# Redesigning a nanobody against HigA

The target is the HTH-type transcriptional regulator / antitoxin HigA from unclassified Porphyromonadaceae.

Target sequence: MNTVLPKYPTHPGTLIKEELIEMGNTTQKELASSLGITPSYLSEVINGKRAINASLAIGLEEVFGISAEYWLRFQAQYDLDILRISRINKPITKKSDQLFYEKEFTV

Starting nanobody, numbered sequentially along the chain: QVQLQESGGGLVQTGGSLRLSCKASGRTSIIKAMAWSRQAPGKQREFVASIVLSNGGTYYSGSVKGRFTVSRDNAKETVYLQMNDLKPEDSAVYYCAAGRRGLVTSNLGYYEYWGRGTQVTVSS

Predicted complex (target, then binder):
């Protein structure tokens, strides 16, 4: 588990974009076809609007050689970070024995 | 470690149809995608169509889309290229290719294994 809660967690879709750029000569349309999904579905994942599920993770392993388990753990960590941030940003009225929320985390 | 054998080429009239087959043998479990390319005399080898073996995802060059269909039979370790509405400009040696990535791409450099090819000739 990461010991630092980032202010702006990175969605695993950014890694898909980075890997596609590193390949150089493969288009996003070709990648979507390889994954058996529509280009709009892939765009949503890349832009962080849609989660990586197990089916997609297996396809990403076959295309990029990065394990399906890695993709799923990346997604799970993102989901946890987002939820933890949302709980810190929800103010709690002070009552006896309650903790204050911190609004900001480490750099 | 992987051998690819094309078959089904021949002479056909303009407007006709032909079906090519490519049988994979050897360590076929390492193959994740298969492709077809072609090369006419004096021209560079060009991408035709490709298929991901696990999920059936396909990609076609613009020049064949709508006329050609790539398909797979994983039990026979074979892919097919159904070629309809053939034109003289489709005349070429057709090559089967295979890769270790589940990637359908027009970049032929991603396909590691190649067959010897089969001649397709479309007469006017």
């Amino acid at each position: 588990m990461n010991t630092v809660l980032p202010k702006y967690p990175t969605h695993p879709g950014t890694l898909i974009k980075e890997e596609l750029i590193e390949m150089g000569n493969t288009t996003q349309k070709e990648l979507a076809s390889s994954l058996g999904i529509t280009p709009s579905y892939l765009s949503e994942v890349i832009n962080g609007k849609r989660a990586i599920n197990a089916s997609l993770a297996i396809g990403l392993e076959e295309v990029f050689g990065i394990s399906a388990e890695y993709w799923l753990r990346f997604q799970a960590q993102y989901d946890l970070d987002i939820l933890r941030i949302s709980r810190i940003n929800k103010p709690i009225t002070k009552k006896s024995d309650q903790l204050f929320y911190e609004k900001e985390f480490t750099v | 470690q992987v051998q690819l054998q094309e078959s089904g080429g021949g002479l056909v009239q303009t407007g006709g149809s032909l079906r090519l087959s490519c049988k994979a043998s050897g360590r076929t479990s390492i193959i994740k995608a298969m492709a077809w390319s072609r090369q006419a005399p004096g021209k560079q080898r060009e991408f035709v169509a490709s298929i991901v073996l696990s999920n059936g995802g396909t990609y076609y060059s613009g020049s064949v889309k709508g006329r050609f269909t790539v398909s797979r039979d994983n039990a026979k370790e074979t892919v097919y290229l159904q070629m309809n509405d053939l034109k003289p400009e489709d005349s070429a040696v057709y090559y089967c290719a295979a890769g270790r990535r589940g990637l359908v791409t027009s970049n032929l450099g991603y396909y590691e294994y190649w067959g010897r090819g089969t001649q397709v000739t479309v007469s006017s």

All structures and outcomes here are computed predictions, not laboratory measurements.

## G57S

The nanobody's G57, in CDR2, only grazes target S33. With serine there, predicted affinity is about level, and the starting sequence remains the working design.

The serine hydrogen-bonds to the backbone of target S33, nanobody L103 settles against target T26, and a like-charge pairing of nanobody K65 with target K29 disappears. These favorable-looking changes bring no clear gain.

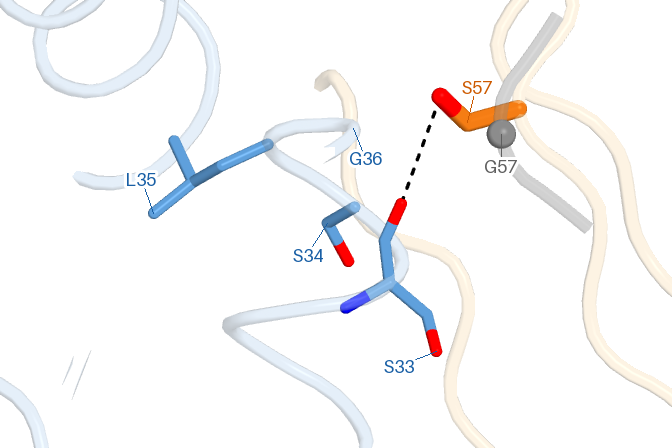
G57S near target S33 and S34, with old side chains in gray, new ones in orange and target residues in blue. In every panel, a dashed line is a polar contact in that particular model; the description keeps to bonds found in a majority of the models.

## A33V+V104P

A33 in CDR1 has no lasting target contact, while V104 in CDR3 rests on target S33 and S34 and hydrogen-bonds to S34 through its backbone. Predicted affinity falls sharply.

No reliable binding arrangement emerges. Proline restricts the backbone and may distort the loop, though A33V could contribute.

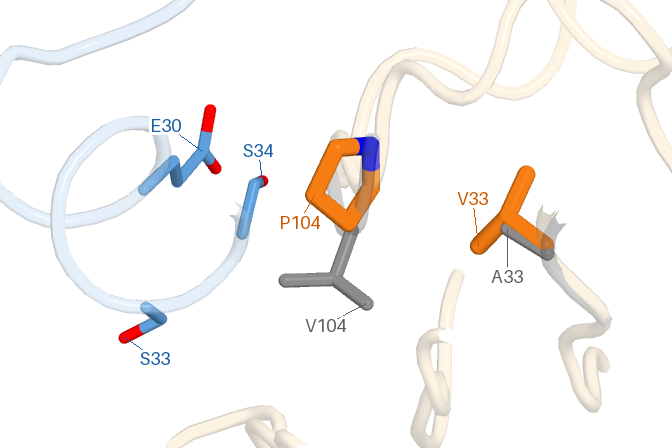
A33V+V104P overlaid on the working design's pose, with target E30, S33 and S34.

## T105Q+S106K

Both CDR3 residues hydrogen-bond to target E30, with S106 using backbone and side chain. The pair is predicted to be very harmful.

The nanobody cannot be placed with confidence. Although lysine complements glutamate's charge, longer side chains may not fit where the short hydroxyl-bearing ones do.

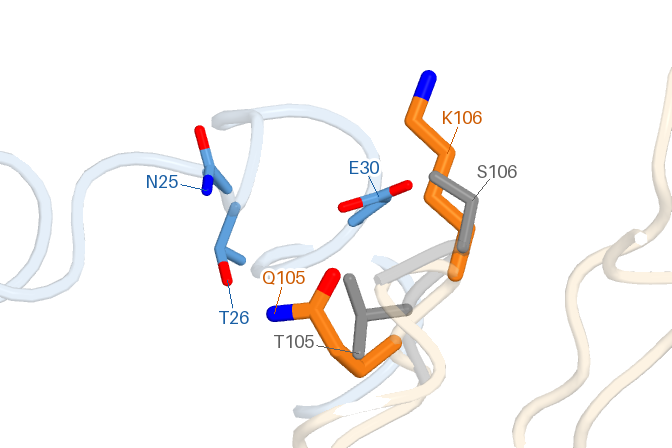
T105Q+S106K superimposed on the working design's pose, near target N25, T26 and E30.

## Y59L+Y110R

Y59 in CDR2 lies against target K29, E30 and S33, and Y110 in CDR3 hydrogen-bonds to the backbone of target M23. Predicted affinity rises, and this candidate becomes the working design.

The leucine keeps only the target E30 contact. The arginine leans on target M23 and bonds to the backbones of M23 and G24. Its flexible reach toward carbonyl oxygens may explain the gain, but neither replacement is tested alone.

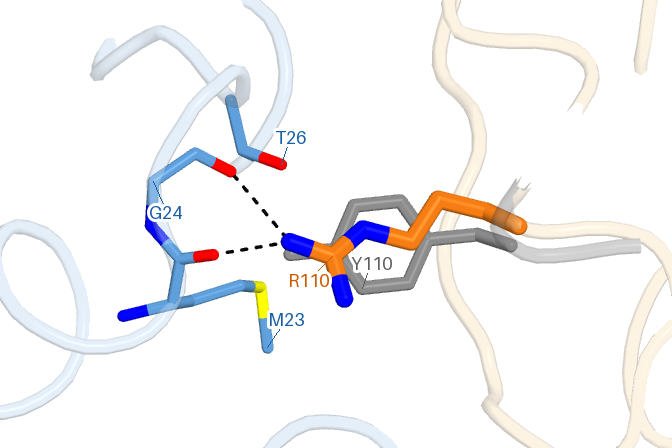
Y110R beside target M23, G24 and T26.

## L103F+S106T

L103 in CDR3 brushes target M23, T26, S34 and V63, while S106 hydrogen-bonds to target E30. This candidate brings a steep fall in predicted affinity.

No dependable complex is found. Both replacements add bulk, so either the ring or the extra methyl group could crowd the interface.

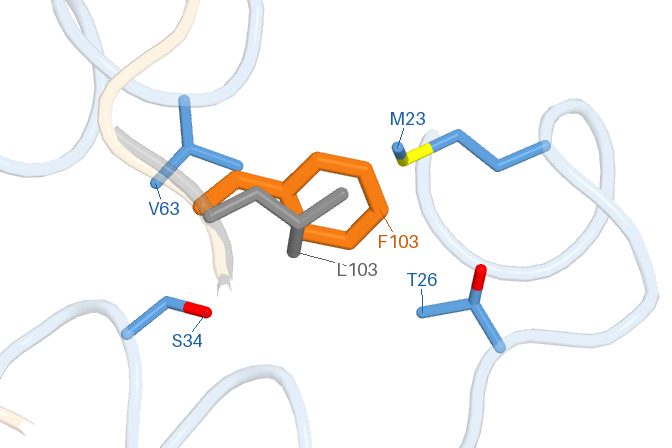
L103F among target M23, T26, S34 and V63.

## T58S+G102Y+L103E

T58 in CDR2 skims target S33. In CDR3, G102 bonds backbone to backbone with target E62, and L103 lightly meets target M23, T26, S34 and V63. Together the replacements are predicted to be severely harmful.

The binding geometry becomes uncertain. Tyrosine may obstruct the close backbone approach, and glutamate may sit poorly beside nonpolar target M23 and V63.

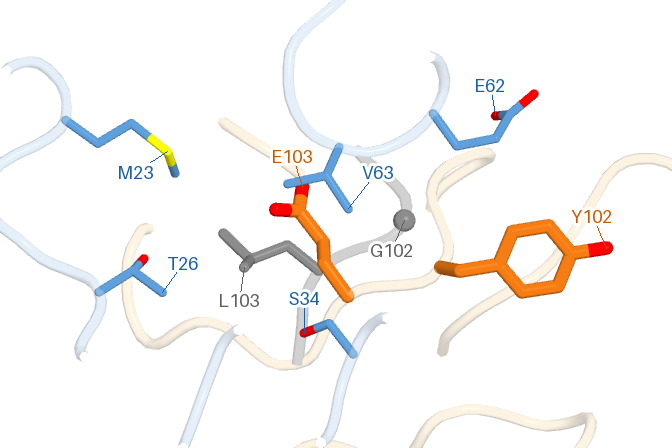
G102Y+L103E with target M23, E62 and V63.

## S54R

S54 in CDR2 hydrogen-bonds to target E62. The replacement is predicted to be helpful and joins the working design.

The arginine forms a salt bridge with target E62 and lies along I58 and E62 on the same helix. Nanobody K32 also meets target E62, and nanobody N55 gains a bond to the backbone of target L35. This single replacement earns the credit, probably by combining opposite charge with longer reach.

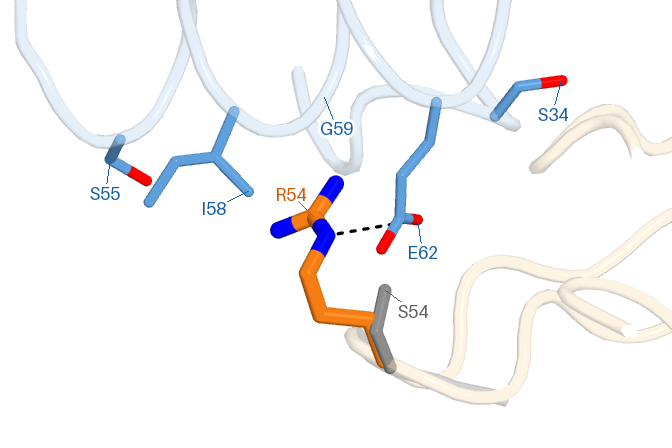
S54R beside target I58, G59 and E62.

## T58G

Nanobody T58 makes only glancing contact with target S33. Glycine is predicted to be harmless but offers no advantage, so threonine stays.

The faint contact persists, suggesting that this side chain contributes little.

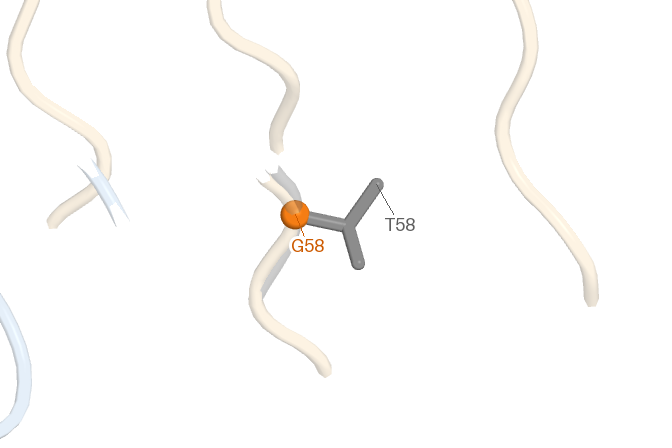
T58G, with no target residue near enough to be drawn.

## S29D+N107T+R110K

S29 in CDR1 has no stable target partner. In CDR3, N107 grazes target N25, while R110 rests on target M23 and bonds to the M23 and G24 backbones. Predicted affinity rises, and all three replacements are carried forward.

The threonine now sits against target N25 and hydrogen-bonds to its backbone. The lysine keeps arginine's bonds without its packing, and the aspartate finds no steady partner. Nanobody L103 gains contact with target M23, while nanobody K32 leaves target E62. A closer fit to the target loop is a plausible cause, though no replacement is isolated.

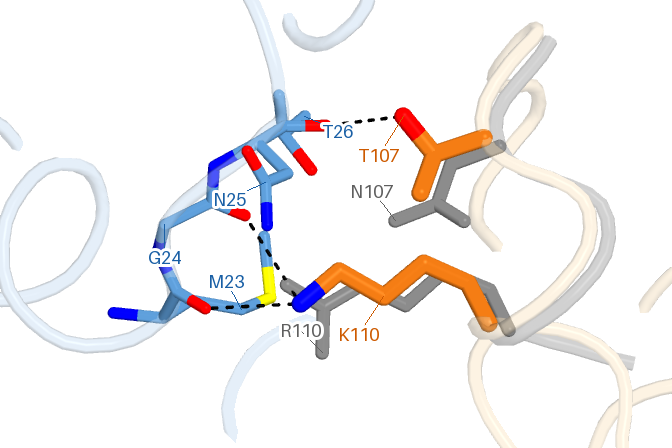
N107T+R110K along target M23, G24, N25 and T26.

## L59F+L103F+T107I

Nanobody L59 touches target E30, L103 rests on target M23 and T26, and T107 contacts target N25 and bonds to its backbone. Predicted affinity falls far below that of the working design.

Nanobody F59 still meets target E30, and F103 trades target T26 for V63. Isoleucine touches target N25 but lacks the hydroxyl for the bond. Nanobody R101 also loses target M23, while T105 and K110 lose their bonds to target E30 and G24, respectively. The added bulk may displace CDR3.

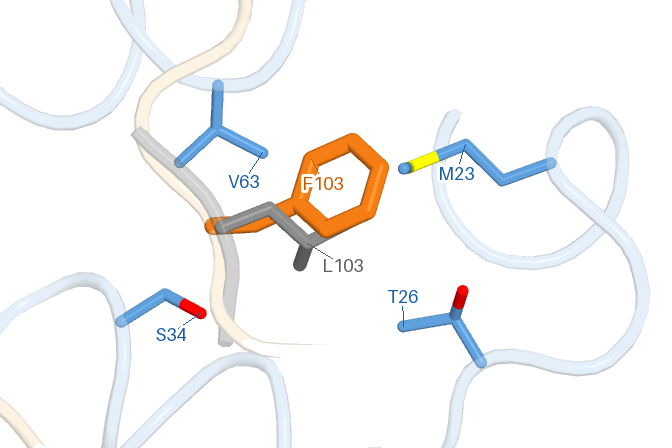
L103F surrounded by target M23, T26, S34 and V63.

## V52I+G102L+S106I

V52 in CDR2 sits against target S34, G102 pairs with the backbone of target E62, and S106 bonds to target E30. The combination is predicted to be highly harmful.

No trustworthy placement results. Losing serine's hydroxyl and crowding the glycine site are both plausible causes.

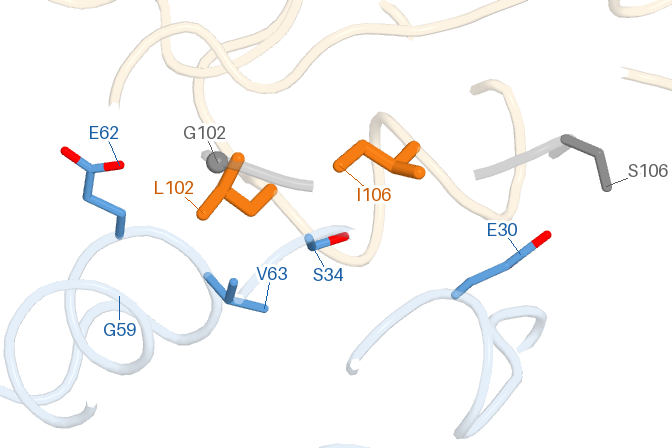
G102L+S106I laid over the working design's pose, with target E30, S34 and E62.

## L103G

Nanobody L103 nestles against target M23 and T26. With glycine in its place, predicted affinity falls steeply.

The complex is no longer confidently modelled, so this leucine matters in its own right. It probably fills a largely nonpolar space, whereas glycine leaves a gap and loosens the loop.

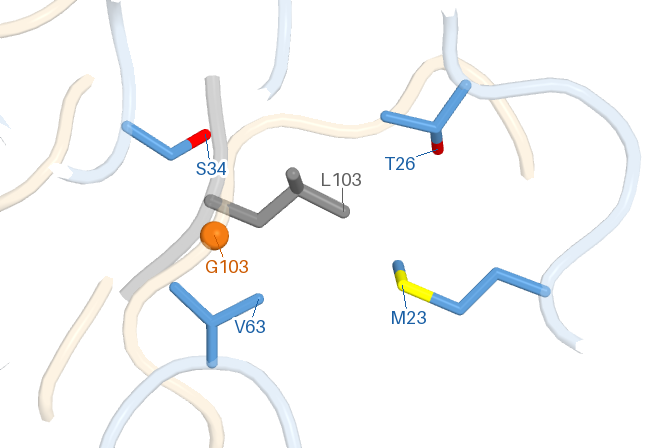
L103G near target M23, T26, S34 and V63.

## L59G

L59 in CDR2 leans on target E30. The replacement is predicted to be harmful, though less so than L103G.

Glycine holds no steady contact, and nanobody L103 slips off target T26. A side chain here seems to support the neighboring interface as well as its own patch.

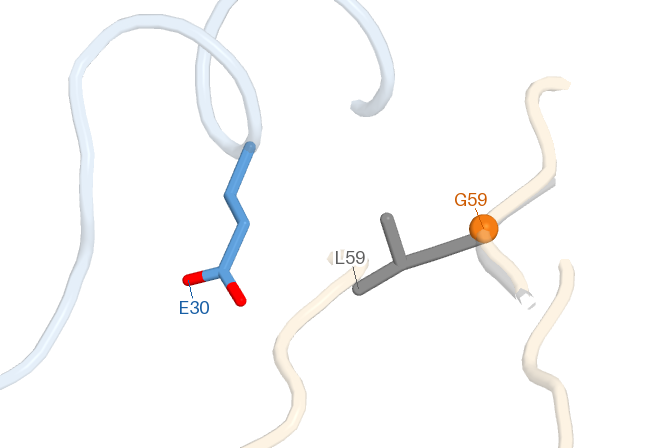
L59G beside target E30.

## V104F+S106L+K110Y

In CDR3, V104 contacts target S33 and S34, S106 bonds to target E30, and K110 bonds to the backbones of target M23 and G24. A large fall in predicted affinity follows.

There is no credible bound arrangement to inspect. Tyrosine occupies position 110 in the starting nanobody, which does dock, so bulk at 104 and 106 is the likelier cause.

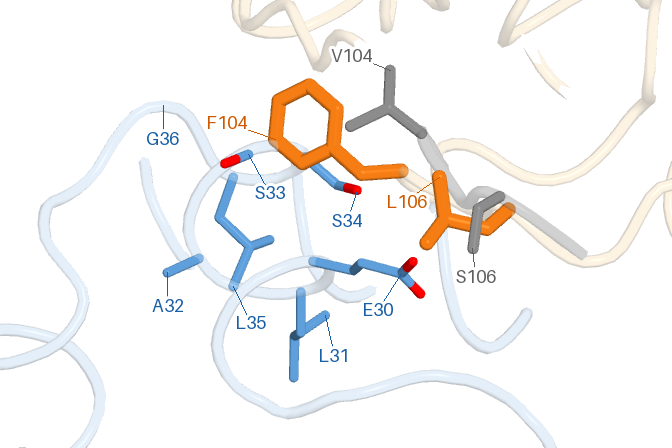
V104F+S106L mapped onto the working design's pose, with target E30, S33 and S34.

## V104P+T107N

Nanobody V104 lies on target S33 and S34, its backbone bonding to S34, while T107 bonds to the backbone of target N25. This pair is predicted to be strongly harmful.

The nanobody's position is unresolved. Earlier working designs tolerate N107, so suspicion falls on proline, which has no backbone NH to donate.

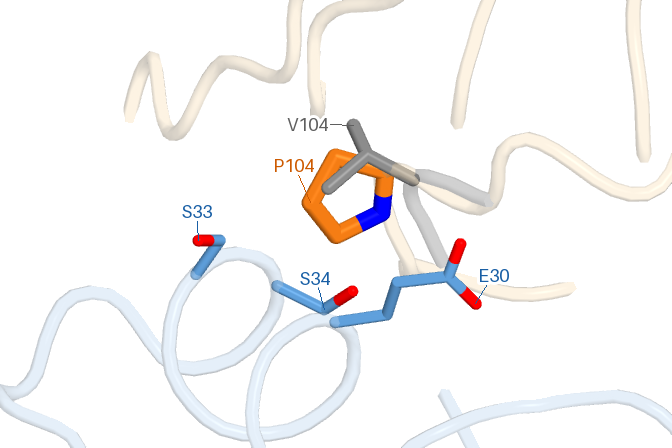
V104P overlaid on the working design's pose, beside target E30, S33 and S34.

## G102S+L103I

In CDR3, G102 shares a backbone hydrogen bond with target E62, and L103 contacts target M23 and T26. Predicted affinity falls by a wide margin.

Serine touches target E62 without that bond, and isoleucine exchanges target T26 for V63. Nanobody R54 loses target I58, and K110 loses its bond to target G24. Even a small side chain at 102 may push the backbones apart, although isoleucine's branching could also matter.

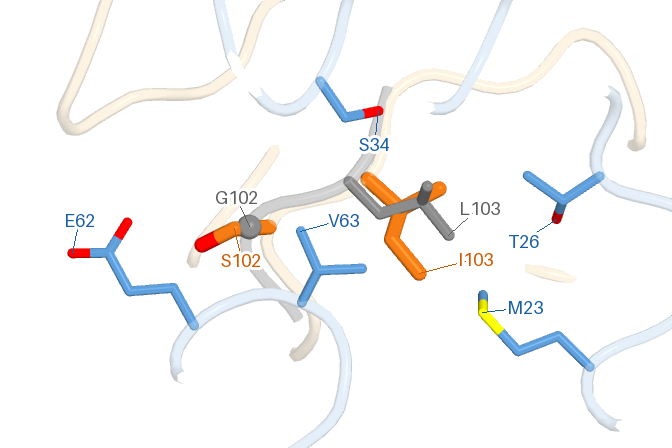
G102S+L103I with target M23, T26, E62 and V63.

## The final design: S29D+S54R+Y59L+N107T+Y110K

The best design overall has much higher predicted affinity than the start and a confidently modelled interface.

Final sequence: QVQLQESGGGLVQTGGSLRLSCKASGRTDIIKAMAWSRQAPGKQREFVASIVLRNGGTLYSGSVKGRFTVSRDNAKETVYLQMNDLKPEDSAVYYCAAGRRGLVTSTLGKYEYWGRGTQVTVSS

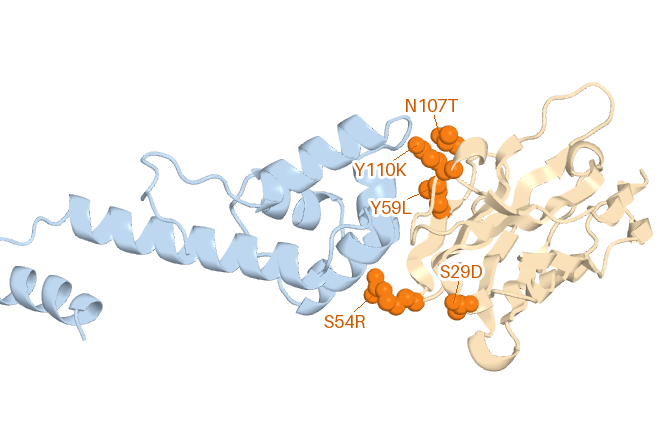
The final complex, with the target in pale blue, the nanobody in pale orange and side chains that differ from the start as orange spheres.

## What HigA wants from a binder

The predictions favor a closely fitting CDR3 core: glycine at 102 against the backbone of target E62, leucine at 103 on target M23 and T26, valine at 104 on target S33 and S34, and short hydroxyl side chains at 105 and 106 for target E30. Of these, only L103 is tested alone.

Around that core, they favor arginine at 54 for target E62, a packing side chain such as leucine at 59, and hydrogen-bonding residues such as T107 and K110 for the target backbone from M23 to N25. Nanobody V52 and N55 add contacts around target S34, and R101 spans target M23 and V63.

The predictions argue against stripping the side chain from nanobody position 59 or 103. They also disfavor every candidate that alters positions 102 to 106, so proline, extra bulk and new charge are best kept out of that stretch.